Mutations in a minibinder designed against an HNH endonuclease

The target is an HNH endonuclease from Cytophagales.

Target sequence: MPIDLKLYHPKWSLISRLVRYRRAGNKCEWCGAPNGQVVARGTGRDAGTYMLSGGQVFDATNGKALGRRDNYVARAHVKIILTVAHLDQDPGHNRFHNLAALCQRCHLNYDRWDNYRRRFHKGQFSLAL

Starting binder: MSQEELLRELEEMMADVGRNKARVRDRIEELAEKDPKPSGAAMIFMMARMQTEELAEREEAIDRLFDELE

All structures here are computer models, and all effects on binding are predicted from them rather than measured.

Variant 1 adds L10F and A42V to the starting binder, which serves as the first parent, or best design so far. L10, in helix 1, lies against target L18, while A42, in helix 2, makes no consistent contact. By the model, the variant is far less likely to bind. It has no reliable pose, perhaps because a rigid phenyl ring cannot fit where leucine did.

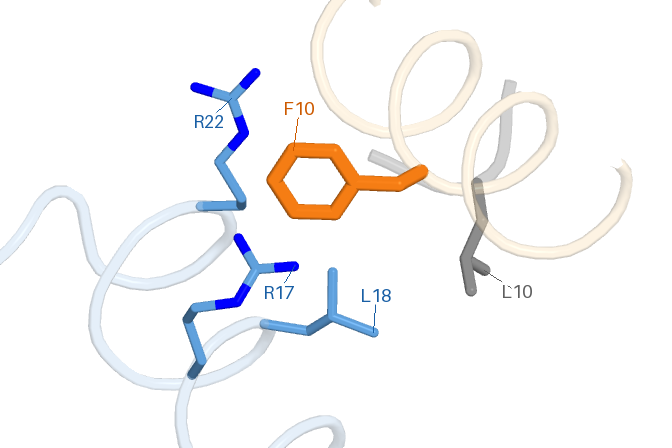
L10F near target R17, L18 and R22, overlaid on the parent's pose, with the old side chain gray, the new one orange and target residues blue. Each close-up shows one of several predicted models, with close polar atoms joined by dashes; some don't hold up in repeat predictions, and the text doesn't count them.

Variant 2 carries E59D and D63Q in helix 2. E59 forms a salt bridge with target R23 and touches F96 and H97; D63 pairs with target R95 and hydrogen-bonds to the F96 backbone. The modelled interaction gets much stronger, and this variant becomes the parent. Binder D59 now bridges to R95 and hydrogen-bonds to H97, while Q63 keeps a neutral hydrogen bond to R95. Binder M47, Q51 and L55 also gain contacts, suggesting that the helix seats better.

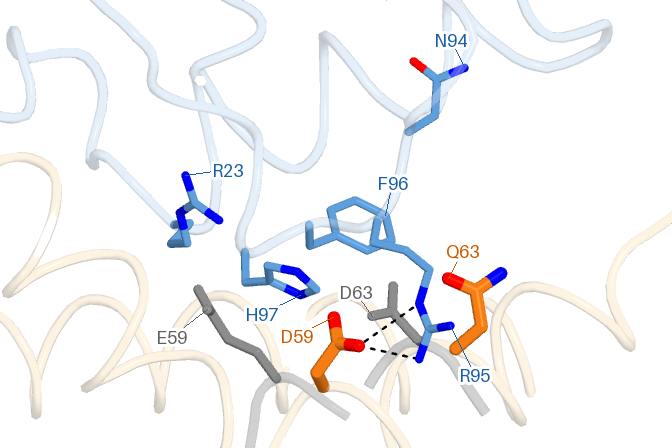
E59D and D63Q with target R23, R95, F96 and H97.

Variant 3 combines L10I and E29D in helix 1, where L10 touches target L18 and binder E29 rests against target K64. The pair is predicted to be harmful. I10 still reaches L18, and D29 hydrogen-bonds to target N62, but binder F45 and M47 lose some packing. That loss may outweigh the new polar contacts.

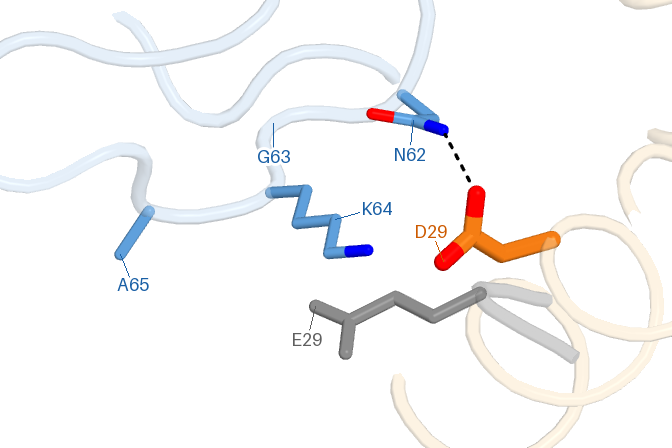
Binder E29D beside target N62 and K64.

Variant 4 introduces Q63W and F66I. Q63 hydrogen-bonds to target R95, and F66, late in helix 2, nestles among target H9, K11, L14, I15 and F96. Binding is much less likely in the model. W63 spreads over target H9, I15 and N94 to F96, but I66 keeps only F96 and a backbone hydrogen bond to K11. Isoleucine probably underfills this largely hydrophobic site, and the neighboring tryptophan does not compensate.

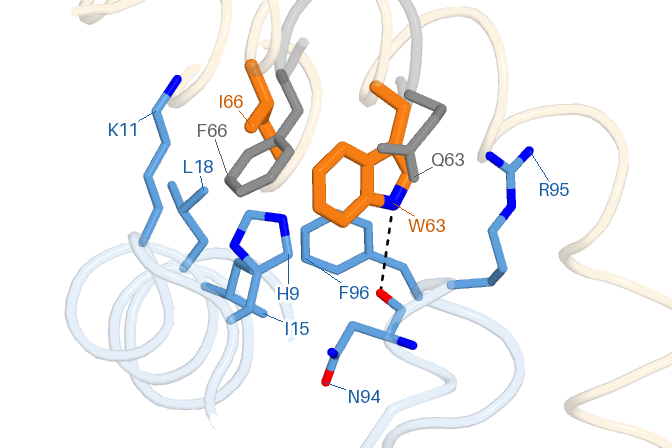
F66I and Q63W with target H9, K11, I15, R95 and F96.

Variant 5 pairs L10F with A32V, altering the contact with target L18 and a helix 1 alanine that grazes target N62. The predicted harm is large, and no dependable pose emerges. L10F has now fared this way with two different partners, which makes the ring the likelier cause.

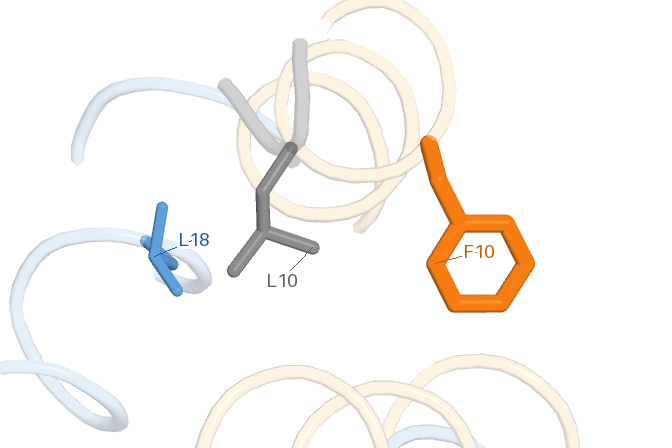
L10F beside target L18, overlaid on the parent's pose.

Variant 6 contains M14N and E70L. M14 sits in helix 1 against target L18, V19, R23 and F96, whereas the terminal E70 only brushes target K11. The modelled interaction becomes far weaker, with no settled pose. A short, polar asparagine is probably a poor substitute for methionine on this greasy surface.

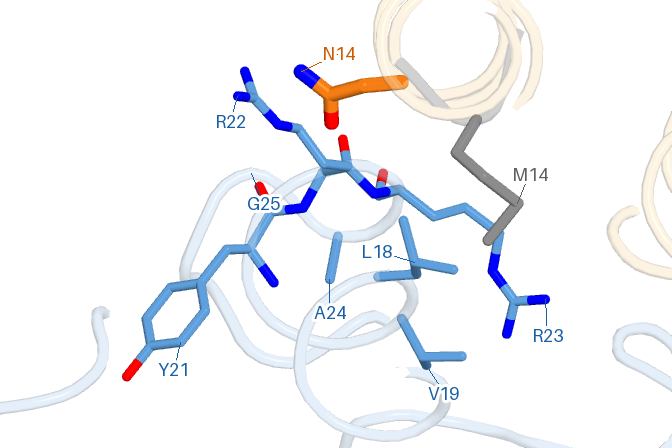
M14N near target L18, V19 and R23, overlaid on the parent's pose.

Variant 7 makes F66L and L69M. F66 occupies the site around target L14, I15 and F96, and L69, in the tail, hydrogen-bonds through its backbone to target K11. The model finds this variant much less likely to bind and cannot place it reliably. Methionine could offer the same backbone bond, so suspicion falls on the loss of the aromatic ring.

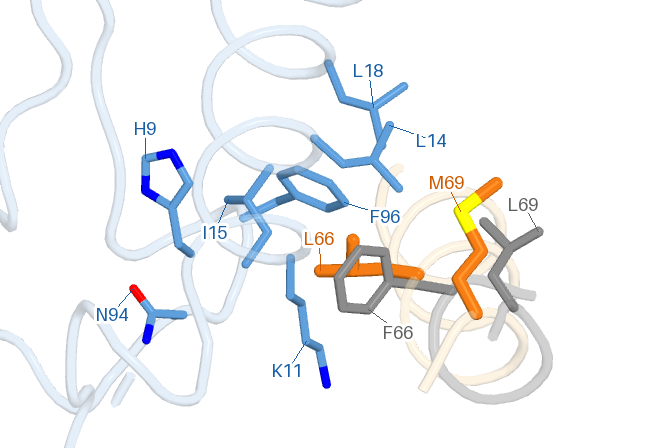
F66L and L69M with target K11, L14, I15 and F96.

Variant 8 has L10Y, E33Q and E60W. L10 contacts target L18, while E33 and E60 form salt bridges with target K64 and R95, respectively. Together the mutations are predicted to be very harmful. The pose is uncertain, and either the ring at position 10 or the removal of two charge pairs could be responsible.

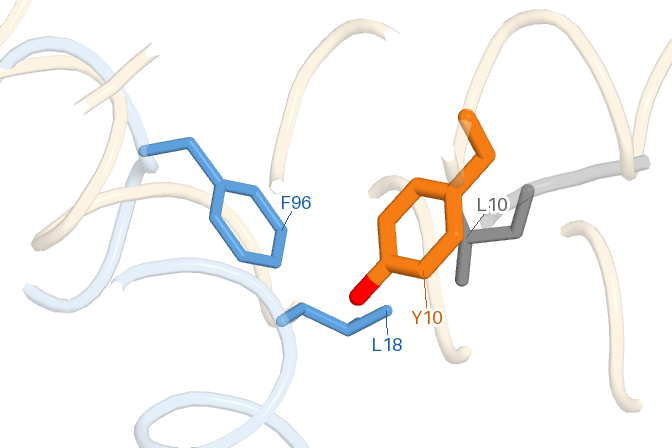
L10Y near target L18 and F96, overlaid on the parent's pose.

Variant 9 brings T52H and F66W into helix 2. T52 touches target H97 and hydrogen-bonds to its backbone, and F66 lies in the site beside target F96. The modelled interaction weakens sharply. H52 still touches H97 but lacks the hydrogen bond, W66 trades target H9 for L18, and binder Q51 loses its bond to the target L99 backbone. The larger side chains may hold the helix away from the target's main chain.

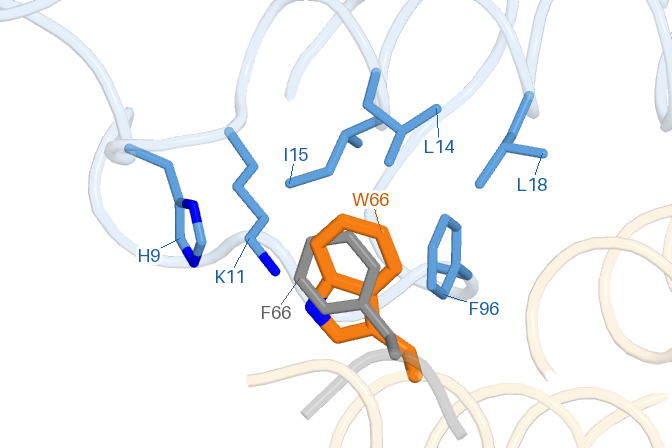
F66W among target H9, K11, L14, I15, L18 and F96.

Variant 10 combines L7M, A32V and F45V. L7 and A32 make only glancing contact with target L14 and N62, while F45, early in helix 2, lies against target Y110, W113, D114 and R117. By the model, binding becomes far less likely. M7 reaches L14, V32 has no lasting partner, and V45 touches target W113 and F125. Binder R25 and Q51 lose hydrogen bonds, so a wider shift in fit may be involved.

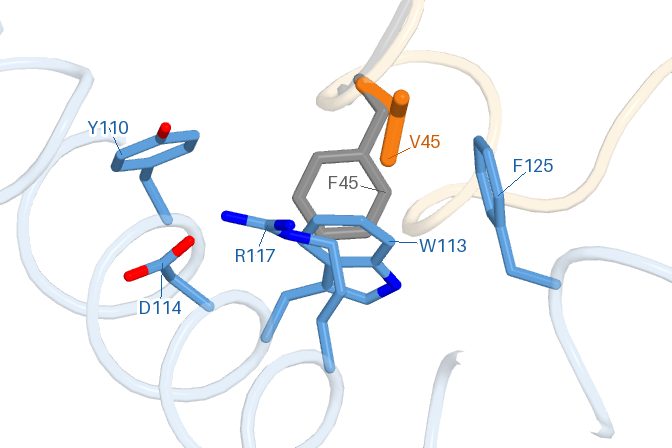
F45V with target Y110, W113, D114, R117 and F125.

Variant 11 carries A48N and Q63D. A48, in helix 2, rests on target W30, and Q63 hydrogen-bonds to target R95. The pair is predicted to be harmless but no help, so the parent stays. N48 adds a hydrogen bond to W30; D63 only touches R95, which gains a salt bridge from binder D67. Restoring the original aspartate at no net cost hints that E59D mattered more in variant 2, although A48N could mask a loss.

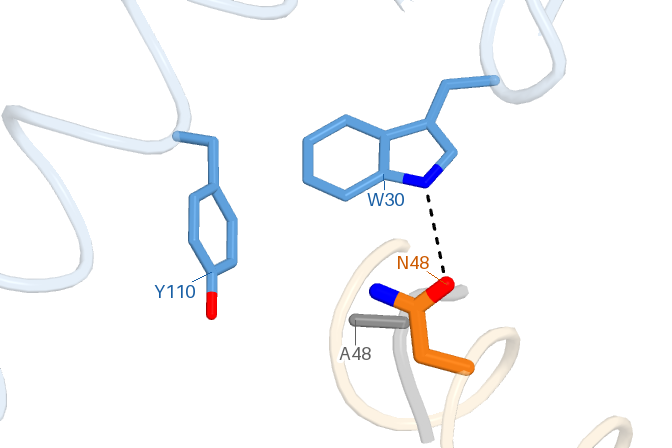
A48N beside target W30 and Y110.

Variant 12 introduces R25E and F45L. R25, in helix 1, hydrogen-bonds to the backbone of target W30 and N62, and F45 covers the patch around target W113. A much weaker modelled interaction results. E25 finds no steady partner, and L45 touches target W113 and L127. Glutamate cannot donate arginine's hydrogen bonds, which plausibly explains part of the loss.

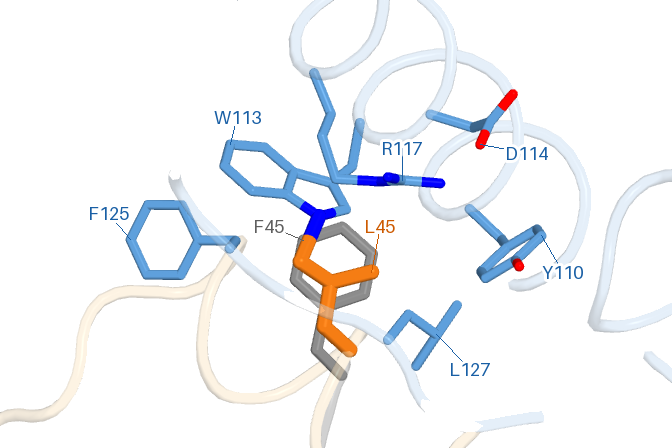
F45L with target Y110, W113, D114, R117 and L127.

Variant 13 makes L10A and E33K, replacing the leucine on target L18 and the glutamate paired with target K64. It is far less likely to bind, by the model, and has no trustworthy pose. Alanine may be too small to cover L18, and K33 would set a positive charge near K64.

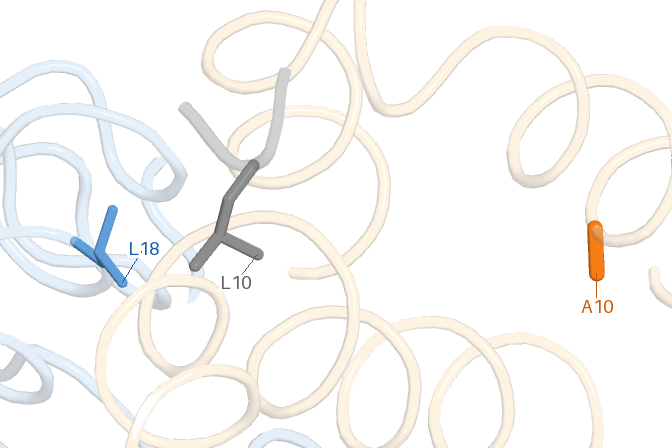
L10A beside target L18, overlaid on the parent's pose.

Variant 14 contains E29A and I62A. Binder E29 lies against target K64, and I62, in helix 2, against target F96. The changes are predicted to be helpful, and both pass into the new parent. A29 touches target N62 and A62 still meets F96. Binder R25 gains packing on target W30, Q51 reaches target L87, and binder D59 bridges to target R23. The smaller side chains may let both helices settle more closely.

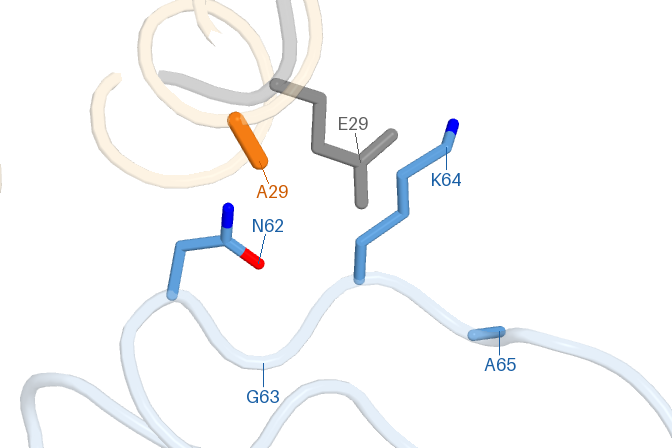
Binder E29A beside target N62 and K64.

Variant 15 combines E11Q, I44A and F45G. E11, in helix 1, forms a salt bridge with target R22; I44 touches target W30, N109 and Y110; and F45 lies on the W113 patch. The modelled interaction gets stronger, making this the parent. Q11 touches R22 without the salt bridge, A44 keeps all three partners, and G45 only skims W113. Binder K37 gains a salt bridge to target D59. Less bulk may ease the approach of helix 2, but the contacts do not fully explain the gain.

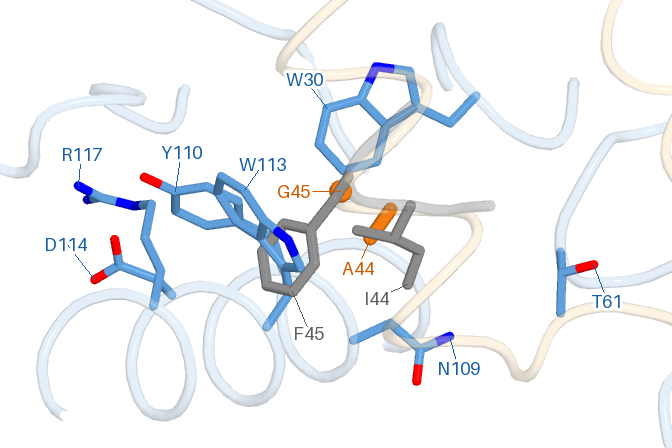
I44A and F45G with target W30, N109, Y110 and W113.

Variant 16 places L10Y, K21Q and A29Y in helix 1. L10 touches target L18, K21 sits against the like-charged target R23, and A29 meets target N62. The model rates binding as much less likely and yields no reliable pose. Any relief of charge repulsion is probably outweighed by crowding from the tyrosines.

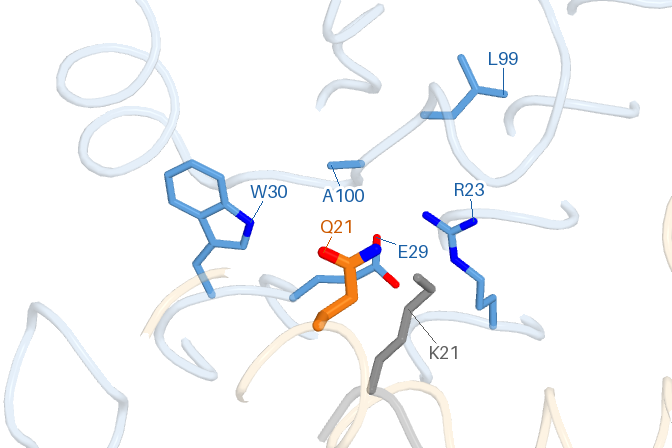
K21Q near target R23, E29 and W30.

Variant 17 has A48E and Q63K. A48 rests on target W30, while Q63 now lies against target R95 and F96 and hydrogen-bonds to the F96 backbone. The mutations are predicted to do considerable harm, leaving the pose undetermined. Lysine may be repelled by R95, and glutamate may be awkward to bury against W30.

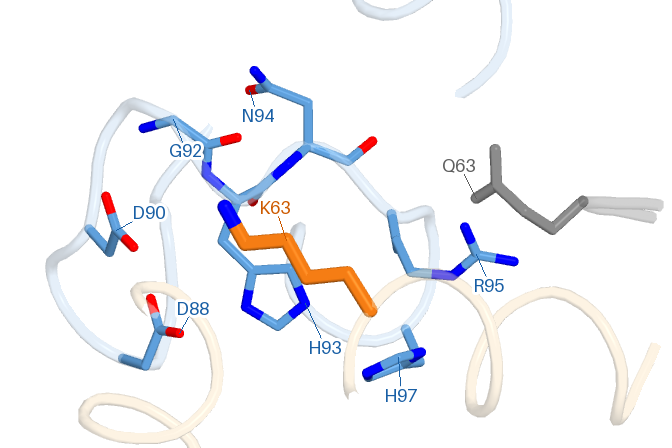
Q63K near target N94, R95 and H97, overlaid on the parent's pose.

Variant 18 introduces G40P, A41P and D59E in helix 2. G40 grazes target T61 and N109, A41 touches target R112 and W113, and binder D59 bridges to target R23 and touches F96 and H97. The modelled interaction gets weaker. Neither proline holds a contact, E59 keeps R23 and F96 but loses H97, and the salt bridge from binder K37 disappears. The prolines may distort the start of the helix, though the longer acid could also contribute.

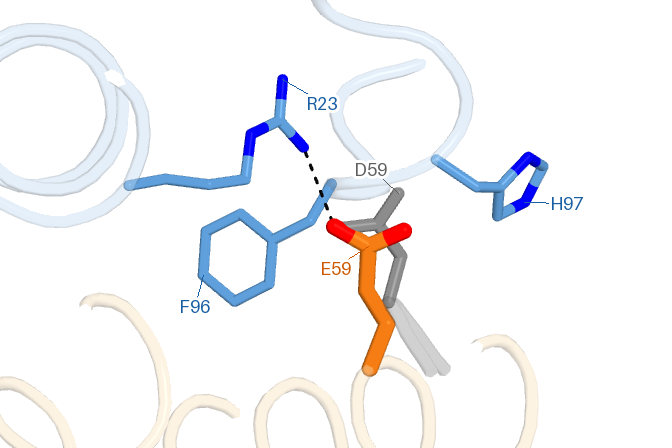
Binder D59E with target R23, F96 and H97.

The best design overall is variant 15, which carries E11Q, E29A, I44A, F45G, E59D, I62A and D63Q. By the model, it is far more likely to bind than the starting binder, and its interface is confidently predicted.

Final binder: MSQEELLRELQEMMADVGRNKARVRDRIAELAEKDPKPSGAAMAGMMARMQTEELAERDEAAQRLFDELE

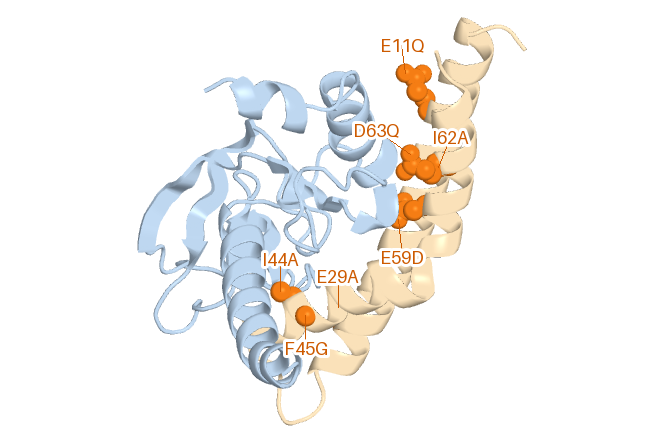
The final complex, with the target pale blue, the binder pale orange and side chains that differ from the start shown as orange spheres.

The predictions favor a binder that covers the hydrophobic surface of target L14, I15, L18, V19 and F96 with leucine at position 10, methionine at 14 and phenylalanine at 66. Every variant that alters one of these fares worse, whether the replacement is larger, smaller or similar in size, although each also carries other mutations.

Around the basic target residues R23 and R95, the model favors acidic and neutral polar groups: aspartate at binder position 59, glutamate at 60, and glutamine or possibly aspartate at 63. Binder R25 and Q51 supply hydrogen bonds to the target backbone, and acidic residues in helix 1 complement target K64. Small side chains appear to suit binder positions 29, 44 and 62, facing target N62, W30 and F96. Glycine at 45 belongs to the best design, yet variants with valine or leucine there do poorly, so smaller is not reliably better.

The predictions argue against aromatic rings at position 10, a polar residue at 14, lysine at 33 or 63, glutamate at 25 or 48, and paired prolines at the start of helix 2, with the caution that none of these is tested alone.